A Minibinder against a Rhodanese Domain-Containing Protein

The target is a rhodanese domain-containing protein, of which the chain shown may be one domain.

Target: MGFLDFIFGTKKRQVQDFLDNGAVVLDVRTQREWDKGHIENSKHIPLDDLHNHVNELKQMNKPFVVCCESGIRSAKAAKFLNLNNIEATNGGGWVGLSKKL

Starting binder, 87 residues: DSEEFRRYASRFSRESLRKIYEIADAVFDEDVESDEEFEREIRKAVSEVSELFRENGFEDLEDLSIEEAADMLDVLRRYFKAVLEEQ

The predicted pose of the binder on its target:
Amino acid sequence: MGFLDFIFGTKKRQVQDFLDNGAVVLDVRTQREWDKGHIENSKHIPLDDLHNHVNELKQMNKPFVVCCESGIRSAKAAKFLNLNNIEATNGGGWVGLSKKL
Amino acid sequence: DSEEFRRYASRFSRESLRKIYEIADAVFDEDVESDEEFEREIRKAVSEVSELFRENGFEDLEDLSIEEAADMLDVLRRYFKAVLEEQ
């Protein structure tokens, strides 16, 4: 409980720090999922297309909080962005993330 | 924060720290074709990390959702990498 609680608290603080530093919310769900509902003012790039947008995202000079339906695709996306020197963290499922905004 | 994380990390042997880092990093180092495959890799990684946690006196990790497991593995890979590089 102690170390797990610390790990998850660390993650929560990291996401909040990103948001406090002006992070853009990046939704990597499919277009169909996006059309059914999404966070207002979030940026949308489906995960399968993300590699085509690396230069665009670099040029924004913003950190990203990545979201999807359940947190899995957004974890993959955040890792990909970090490997390309774009500051990103996994914000998890978009519904839960919307409640923190 | 980093000092508190370092305190927890010091309770692991260096061998366990390295193994945990390697397991956690491997989950995210190659693209997988399906989310189902990714979820299976996460579950396998959590099982291996849980054994290392238990061997070093920490609690069991097996009740985590897939999202929680992914977040845990990401935190572990980032912070254990930093600890291993300092030594």

The structures and the binding outcomes described here all came from a structure prediction model; none was measured.

The first mutant had serine in place of Tyr8 and leucine in place of Arg78. Tyr8, in the binder's first helix, lay against the target's Phe3 and Phe6; Arg78, in the fourth helix, only grazed the target's Gln14, Asn82 and Ala88. Bearing both substitutions, the binder was predicted to bind the target less strongly, and the starting design remained the reference. Ser8 still touched Phe3 but had lost Phe6, and Leu78 made no lasting contact. The likely reason is that serine is too small and polar to replace an aromatic ring between two phenylalanines.

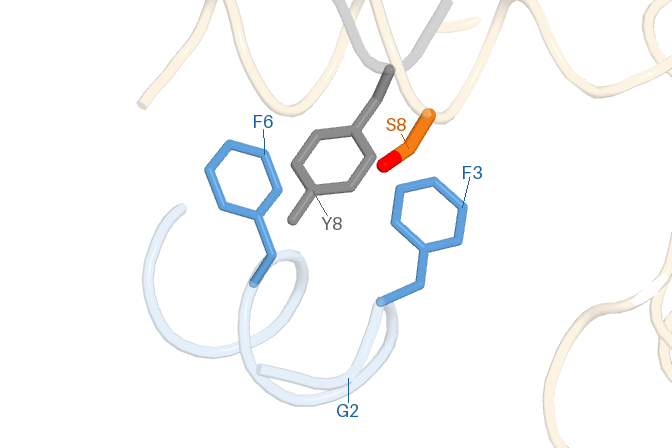
Serine in place of Tyr8, near the target's Gly2, Phe3 and Phe6, with the old side chain in gray, the new one in orange and the target's residues in blue. In every panel, a dashed line is a polar contact in that particular model; the text follows the consensus of the predictions, so the two can differ.

The next mutant carried tryptophan in place of Glu59 and tyrosine in place of Phe80. Glu59, in a loop, rested on the target's Leu4, while Phe80, in the fourth helix, packed against Phe3. The predicted binding verdict for the pair was "worsened", so neither edit was kept. Trp59 found no steady partner on the target, and Tyr80 made only slight contact with Phe3. The binder's Phe5, Phe12 and Phe58 also came away from Phe3, although Phe5 gained Ile7 and Thr10. The loss of hydrophobic packing around Phe3 probably mattered most.

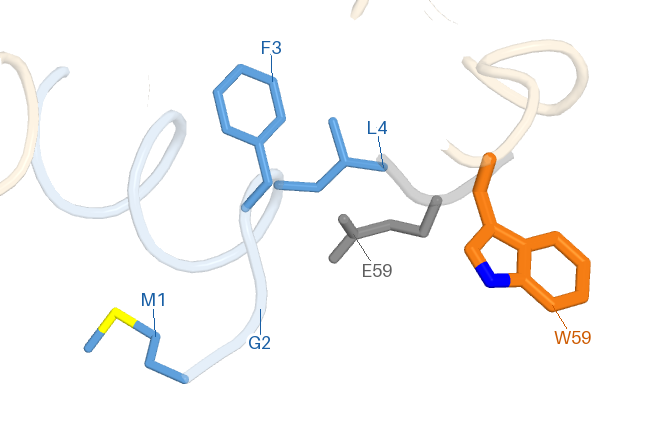
Tryptophan in place of Glu59, near the target's Met1, Gly2, Phe3 and Leu4.

Position 8 was then edited alone, with phenylalanine in place of Tyr8, a change that removes only the hydroxyl group. The tyrosine had touched Phe3 and Phe6. This mutant was flagged as probably looser than the reference, again a prediction, and the starting design stood. Phe8 kept both contacts, but Phe5, Phe12 and Phe58 lost theirs with Phe3, while Leu61 gained Phe3 and Leu64 gained Leu4. Tyrosine's hydroxyl may therefore have been useful here, though the contacts do not show how.

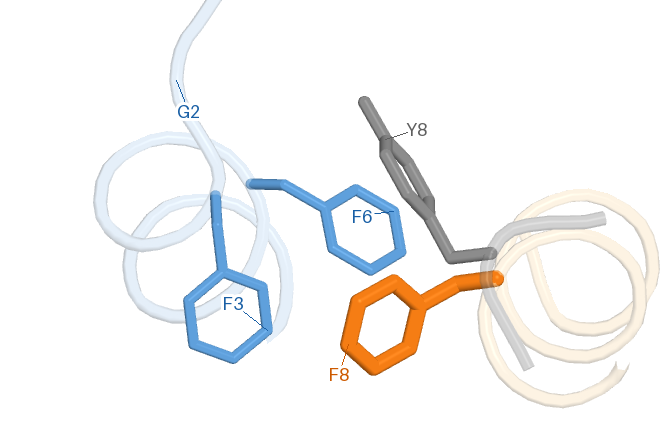
Phenylalanine in place of Tyr8, near the target's Gly2, Phe3 and Phe6.

Two edits on the other side of the interface came next: leucine in place of Glu30 and glutamine in place of Phe38. Glu30, in a loop, had barely reached the target's Lys79; Phe38, in the third helix, had packed on Ile72 and Lys76. Bearing these substitutions, the binder was predicted to bind more strongly, and both edits were carried into a new reference. Leu30 made slight contact with Lys76, and Gln38 kept Ile72. Nearby, Phe28 now packed on Lys76, and Arg78 hydrogen-bonded to Gln14. A polar glutamine may suit the surroundings of a lysine better than a phenylalanine does, but the two edits were not separated.

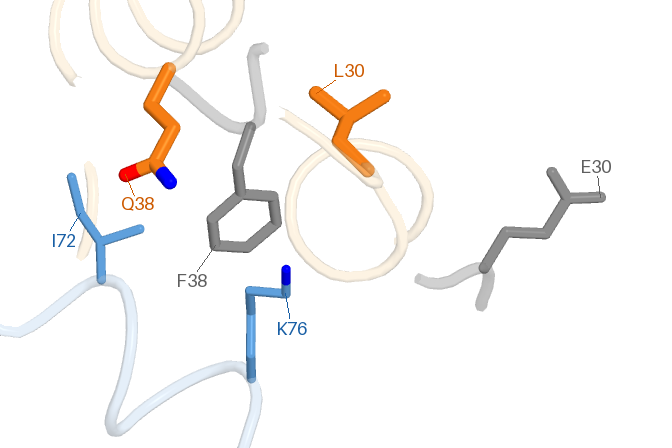
Glutamine in place of Phe38 and leucine in place of Glu30, near the target's Ile72 and Lys76.

On this reference, a mutant was built with glutamate in place of Tyr8, which still packed on Phe3 and Phe6. The predicted verdict was "worsened", and the reference was unchanged. Glu8 held Phe3 but not Phe6, and Leu76 in the fourth helix also lost Phe3. A charged side chain is probably a poor partner for two phenylalanines.

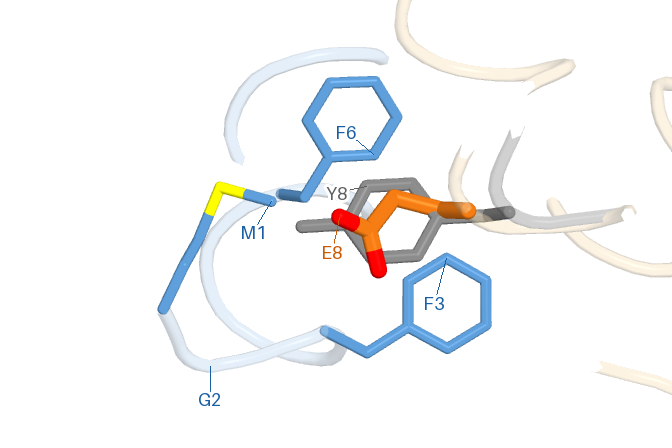
Glutamate in place of Tyr8, near the target's Met1, Gly2, Phe3 and Phe6.

The fourth helix then received proline in place of Glu68 and glutamate in place of Asp71. Glu68 packed on the target's Phe8; Asp71 packed on Phe8 and Lys11 and formed a salt bridge with Lys11. The mutant was flagged as probably looser than the reference in the model's prediction, and both edits were dropped. Pro68 and Glu71 kept the packing, but the salt bridge was gone and Arg78 now sat near Lys11, a like charge. Proline also tends to disrupt helices, which may have contributed.

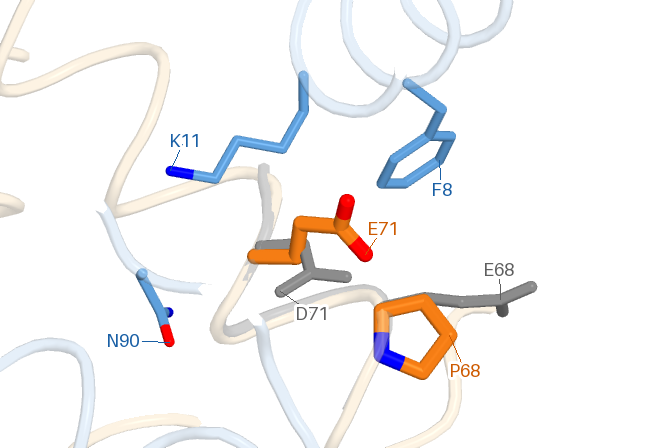
Glutamate in place of Asp71 and proline in place of Glu68, near the target's Phe8, Lys11 and Asn90.

Another mutant combined tyrosine in place of Phe12 with glutamate in place of Tyr79. Phe12, in a loop, packed on Phe3, and Tyr79, in the fourth helix, packed on Thr10. Bearing both, the binder was predicted to bind far less strongly, and the reference stayed as it was. Tyr12 had no steady contact, and Glu79 only brushed Thr10. Contacts with Lys79 by Asp25 and Arg77 disappeared too, while Asp74 gained Asn90. Losing two aromatic contacts at once is a plausible cause; the share of each edit is unknown.

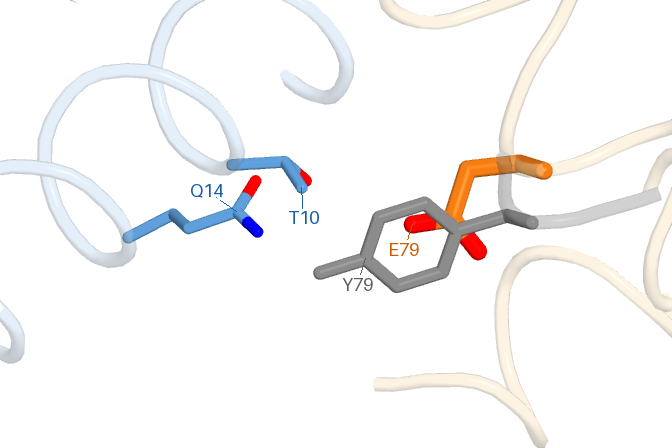
Glutamate in place of Tyr79, near the target's Thr10 and Gln14.

Histidine in place of Tyr8 was tried together with valine in place of Ile66. Tyr8 had its usual contacts with Phe3 and Phe6, and Ile66, in the fourth helix, lightly touched Ile72. The predicted verdict on this pair was "worsened", and neither edit was retained. Every one of these contacts survived, so they do not explain the result. Histidine's smaller, more polar ring may simply have suited the two phenylalanines less well.

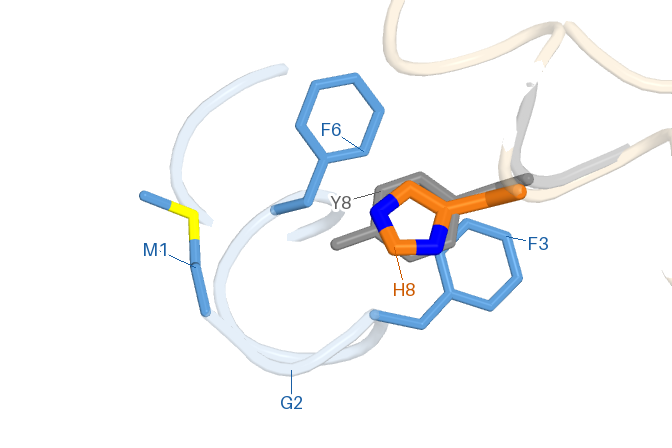
Histidine in place of Tyr8, near the target's Met1, Gly2, Phe3 and Phe6.

The following mutant had lysine in place of Leu30 and phenylalanine in place of Leu76. Leu30 made slight contact with Lys76, and Leu76, in the fourth helix, packed on Phe3 and Ile7. It was flagged as probably much looser than the reference, by prediction, and the reference kept both leucines. The new side chains touched the same residues as the old. Elsewhere, Asp71 lost its salt bridge with Lys11, and Arg78 gave up Gln14 for the backbone of Ala88. Lysine beside the target's Lys76 sets like charges together, a likely though unproven part of the loss.

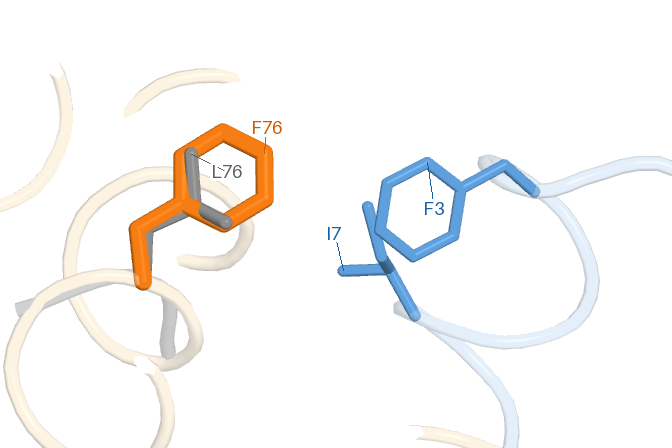
Phenylalanine in place of Leu76, near the target's Phe3 and Ile7.

Glutamate in place of Tyr8 returned, now accompanied by valine in place of Met72. Tyr8 packed on Phe3 and Phe6; Met72, in the fourth helix, packed on Leu4 and Ile7. Bearing both substitutions, the binder was predicted to bind with about the same strength, and the reference was left alone. Glu8 again kept only Phe3, while Val72 held Leu4 and Ile7 and added Phe8. Since the same glutamate alone had weakened predicted binding to this reference, valine may have offset the harm.

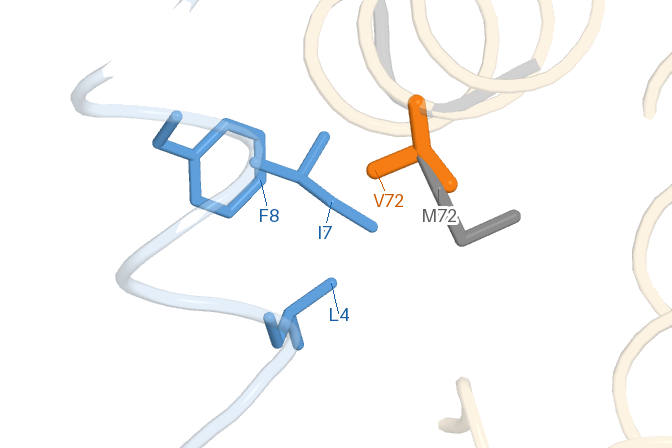
Valine in place of Met72, near the target's Leu4, Ile7 and Phe8.

Further along the same helix, methionine in place of Asp74 was paired with phenylalanine in place of Tyr79. Asp74 had slight contact with Ala75 and Asn90, and Tyr79 packed on Thr10. The predicted verdict was "worsened", and both original residues stayed. Met74 packed on Ala75 and Phe79 kept Thr10, so contact alone does not account for the loss. Both edits removed polar groups, which may have been useful at this edge.

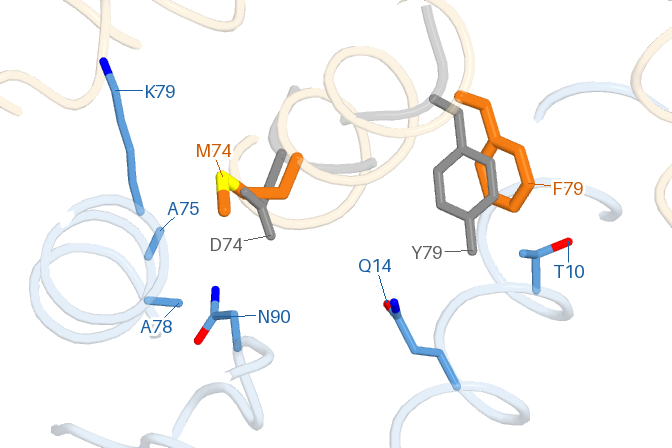
Methionine in place of Asp74 and phenylalanine in place of Tyr79, near the target's Thr10, Gln14, Ala75, Ala78, Lys79 and Asn90.

A single edit in the first helix put methionine in place of Phe5, which packed on Phe3 and Phe6. This mutant was flagged as probably indistinguishable from the reference, on prediction, and was not adopted. Met5 kept both contacts. Asp25 lost its links to Lys79, while Gln38 gained a hydrogen bond to Ser70. Methionine is also hydrophobic, which probably explains why it could stand in for the ring.

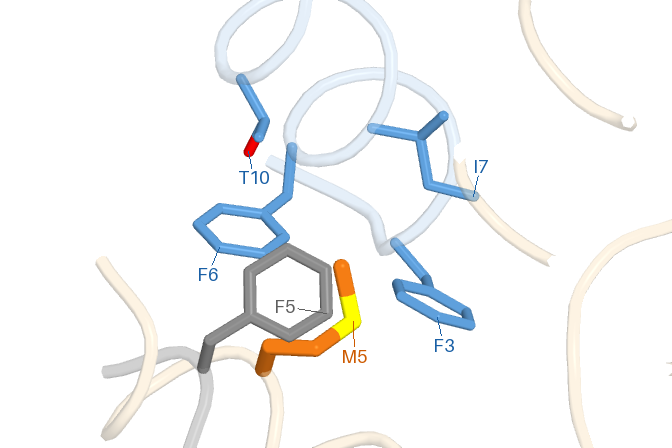
Methionine in place of Phe5, near the target's Phe3, Phe6, Ile7 and Thr10.

Valine in place of Ala70 was tested next, in the fourth helix, where the alanine barely reached the target's Ile72. Bearing this substitution, the binder was predicted to bind more strongly, and Val70 joined the reference. It packed properly on Ile72, although Ile42 let go of that residue, Asp71 lost its salt bridge with Lys11, and Arg78 exchanged Gln14 for Asn82. The larger hydrophobic side chain probably filled space that alanine had left.

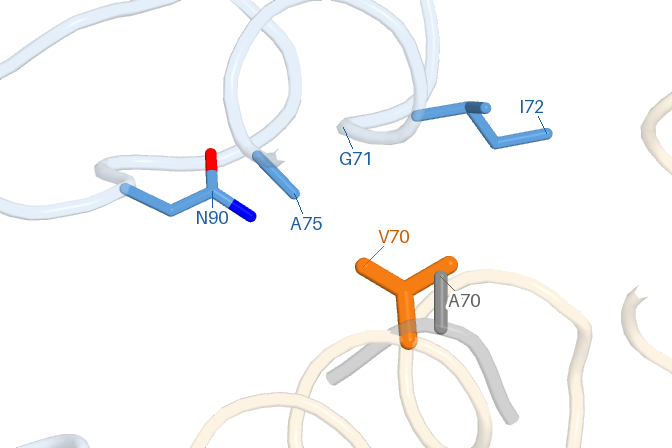
Valine in place of Ala70, near the target's Gly71, Ile72, Ala75 and Asn90.

In the second helix, glutamate in place of Ala26 changed a residue with no steady contact with the target. The predicted verdict was "steady", and the alanine was kept. Glu26 touched nothing on the target either, which probably explains the small effect. Ile42 regained Ile72, and Arg78 lost Asn82.

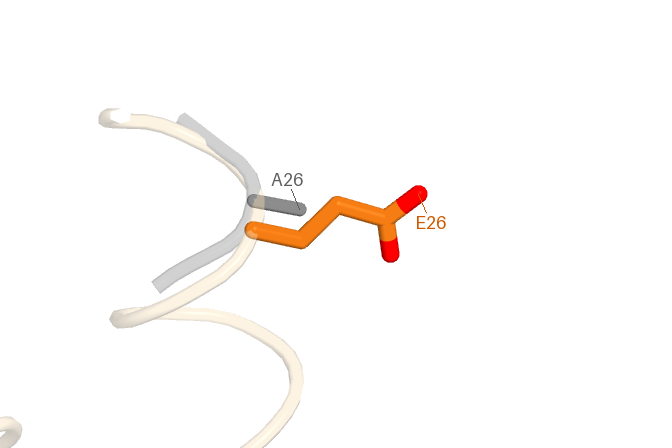
Glutamate in place of Ala26, with no target residue close enough to be drawn.

Phenylalanine in place of Tyr8 came back alongside aspartate in place of Glu59. Tyr8 packed on Phe3 and Phe6, and Glu59 lightly touched Gly2, Phe3 and Leu4. The mutant was flagged as probably looser than the reference, once more a prediction, and both edits were set aside. Phe8 kept Phe3 but lost Phe6, and Asp59 had no steady contact. Phe5, Phe12 and Phe58 again left Phe3, despite new contacts there from Leu61 and Met72. Aspartate's shorter side chain may not have reached the target.

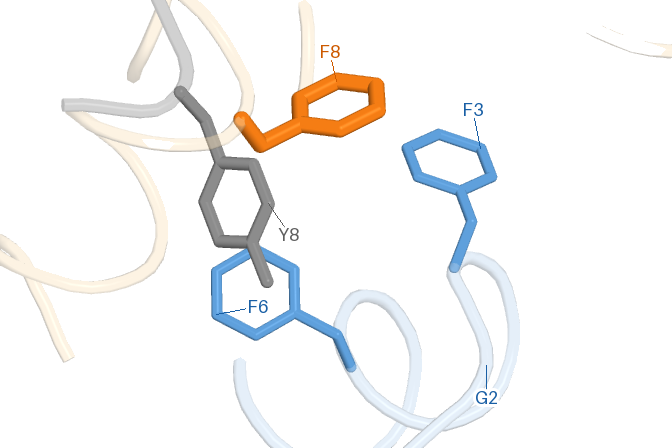
Phenylalanine in place of Tyr8, near the target's Gly2, Phe3 and Phe6.

Methionine in place of Phe5 was then combined with valine in place of Met72. Phe5 packed on Phe3 and Phe6, and Met72 on Leu4 and Ile7. Bearing both, the binder was predicted to bind more strongly, and both edits were carried forward. Met5 kept its two phenylalanines; Val72 kept Ile7, gained Phe8 and lost Leu4, while Leu64 lost Phe8. The compact valine may fit better beside Ile7 and Phe8, but its effect was not isolated.

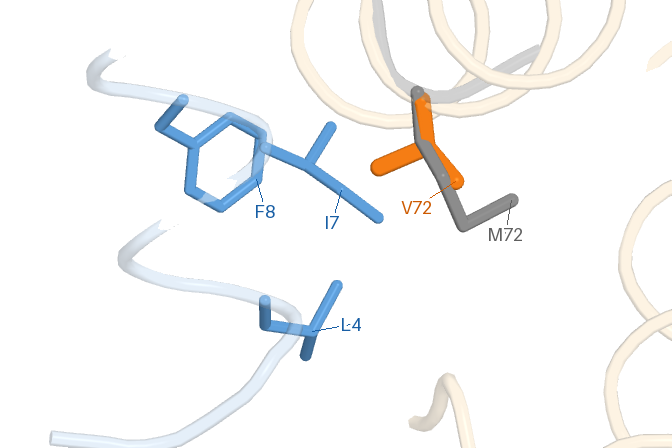
Valine in place of Met72, near the target's Leu4, Ile7 and Phe8.

This last mutant was the best overall, and was predicted to bind far more strongly than the starting design. It carried Met5, Leu30, Gln38, Val70 and Val72.

Final binder: DSEEMRRYASRFSRESLRKIYEIADAVFDLDVESDEEQEREIRKAVSEVSELFRENGFEDLEDLSIEEAVDVLDVLRRYFKAVLEEQ

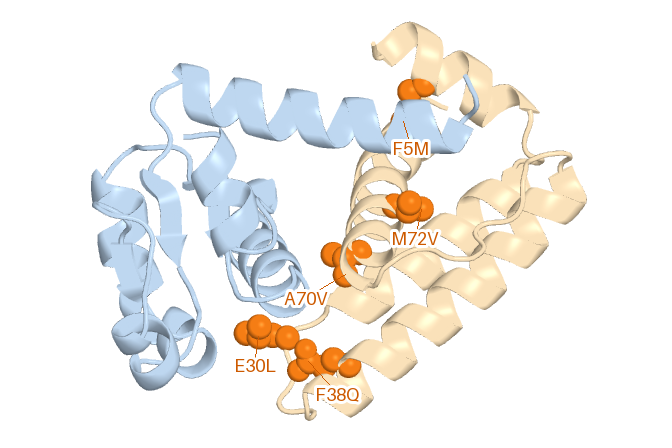
The whole final complex, with the target in pale blue, the binder in pale orange and the side chains that differ from the start as orange spheres.

The predictions favor a binder that covers the target's Phe3, Leu4, Phe6, Ile7 and Phe8 with hydrophobic and aromatic side chains. Binder position 8 should stay tyrosine: serine, phenylalanine, glutamate and histidine brought no gain there, and phenylalanine and glutamate were each predicted to weaken binding when tried alone. Position 5 accepts methionine as well as phenylalanine. Phe12, Leu76 and Phe80 are best kept, though their replacements were tested only in pairs. Valine looks favorable at position 72, with the same caution, and more clearly at position 70, where it meets Ile72.

Around Lys76 and Lys79, glutamine at 38 and leucine at 30 were favored together, and Asp25 adds a salt bridge to Lys79 in the final model. Glu59 and Tyr79 are also worth keeping, since every mutant that changed either was predicted to be weaker. The predictions advise against charge facing the phenylalanines, a lysine at position 30 close to Lys76, and, more tentatively, proline within the fourth helix.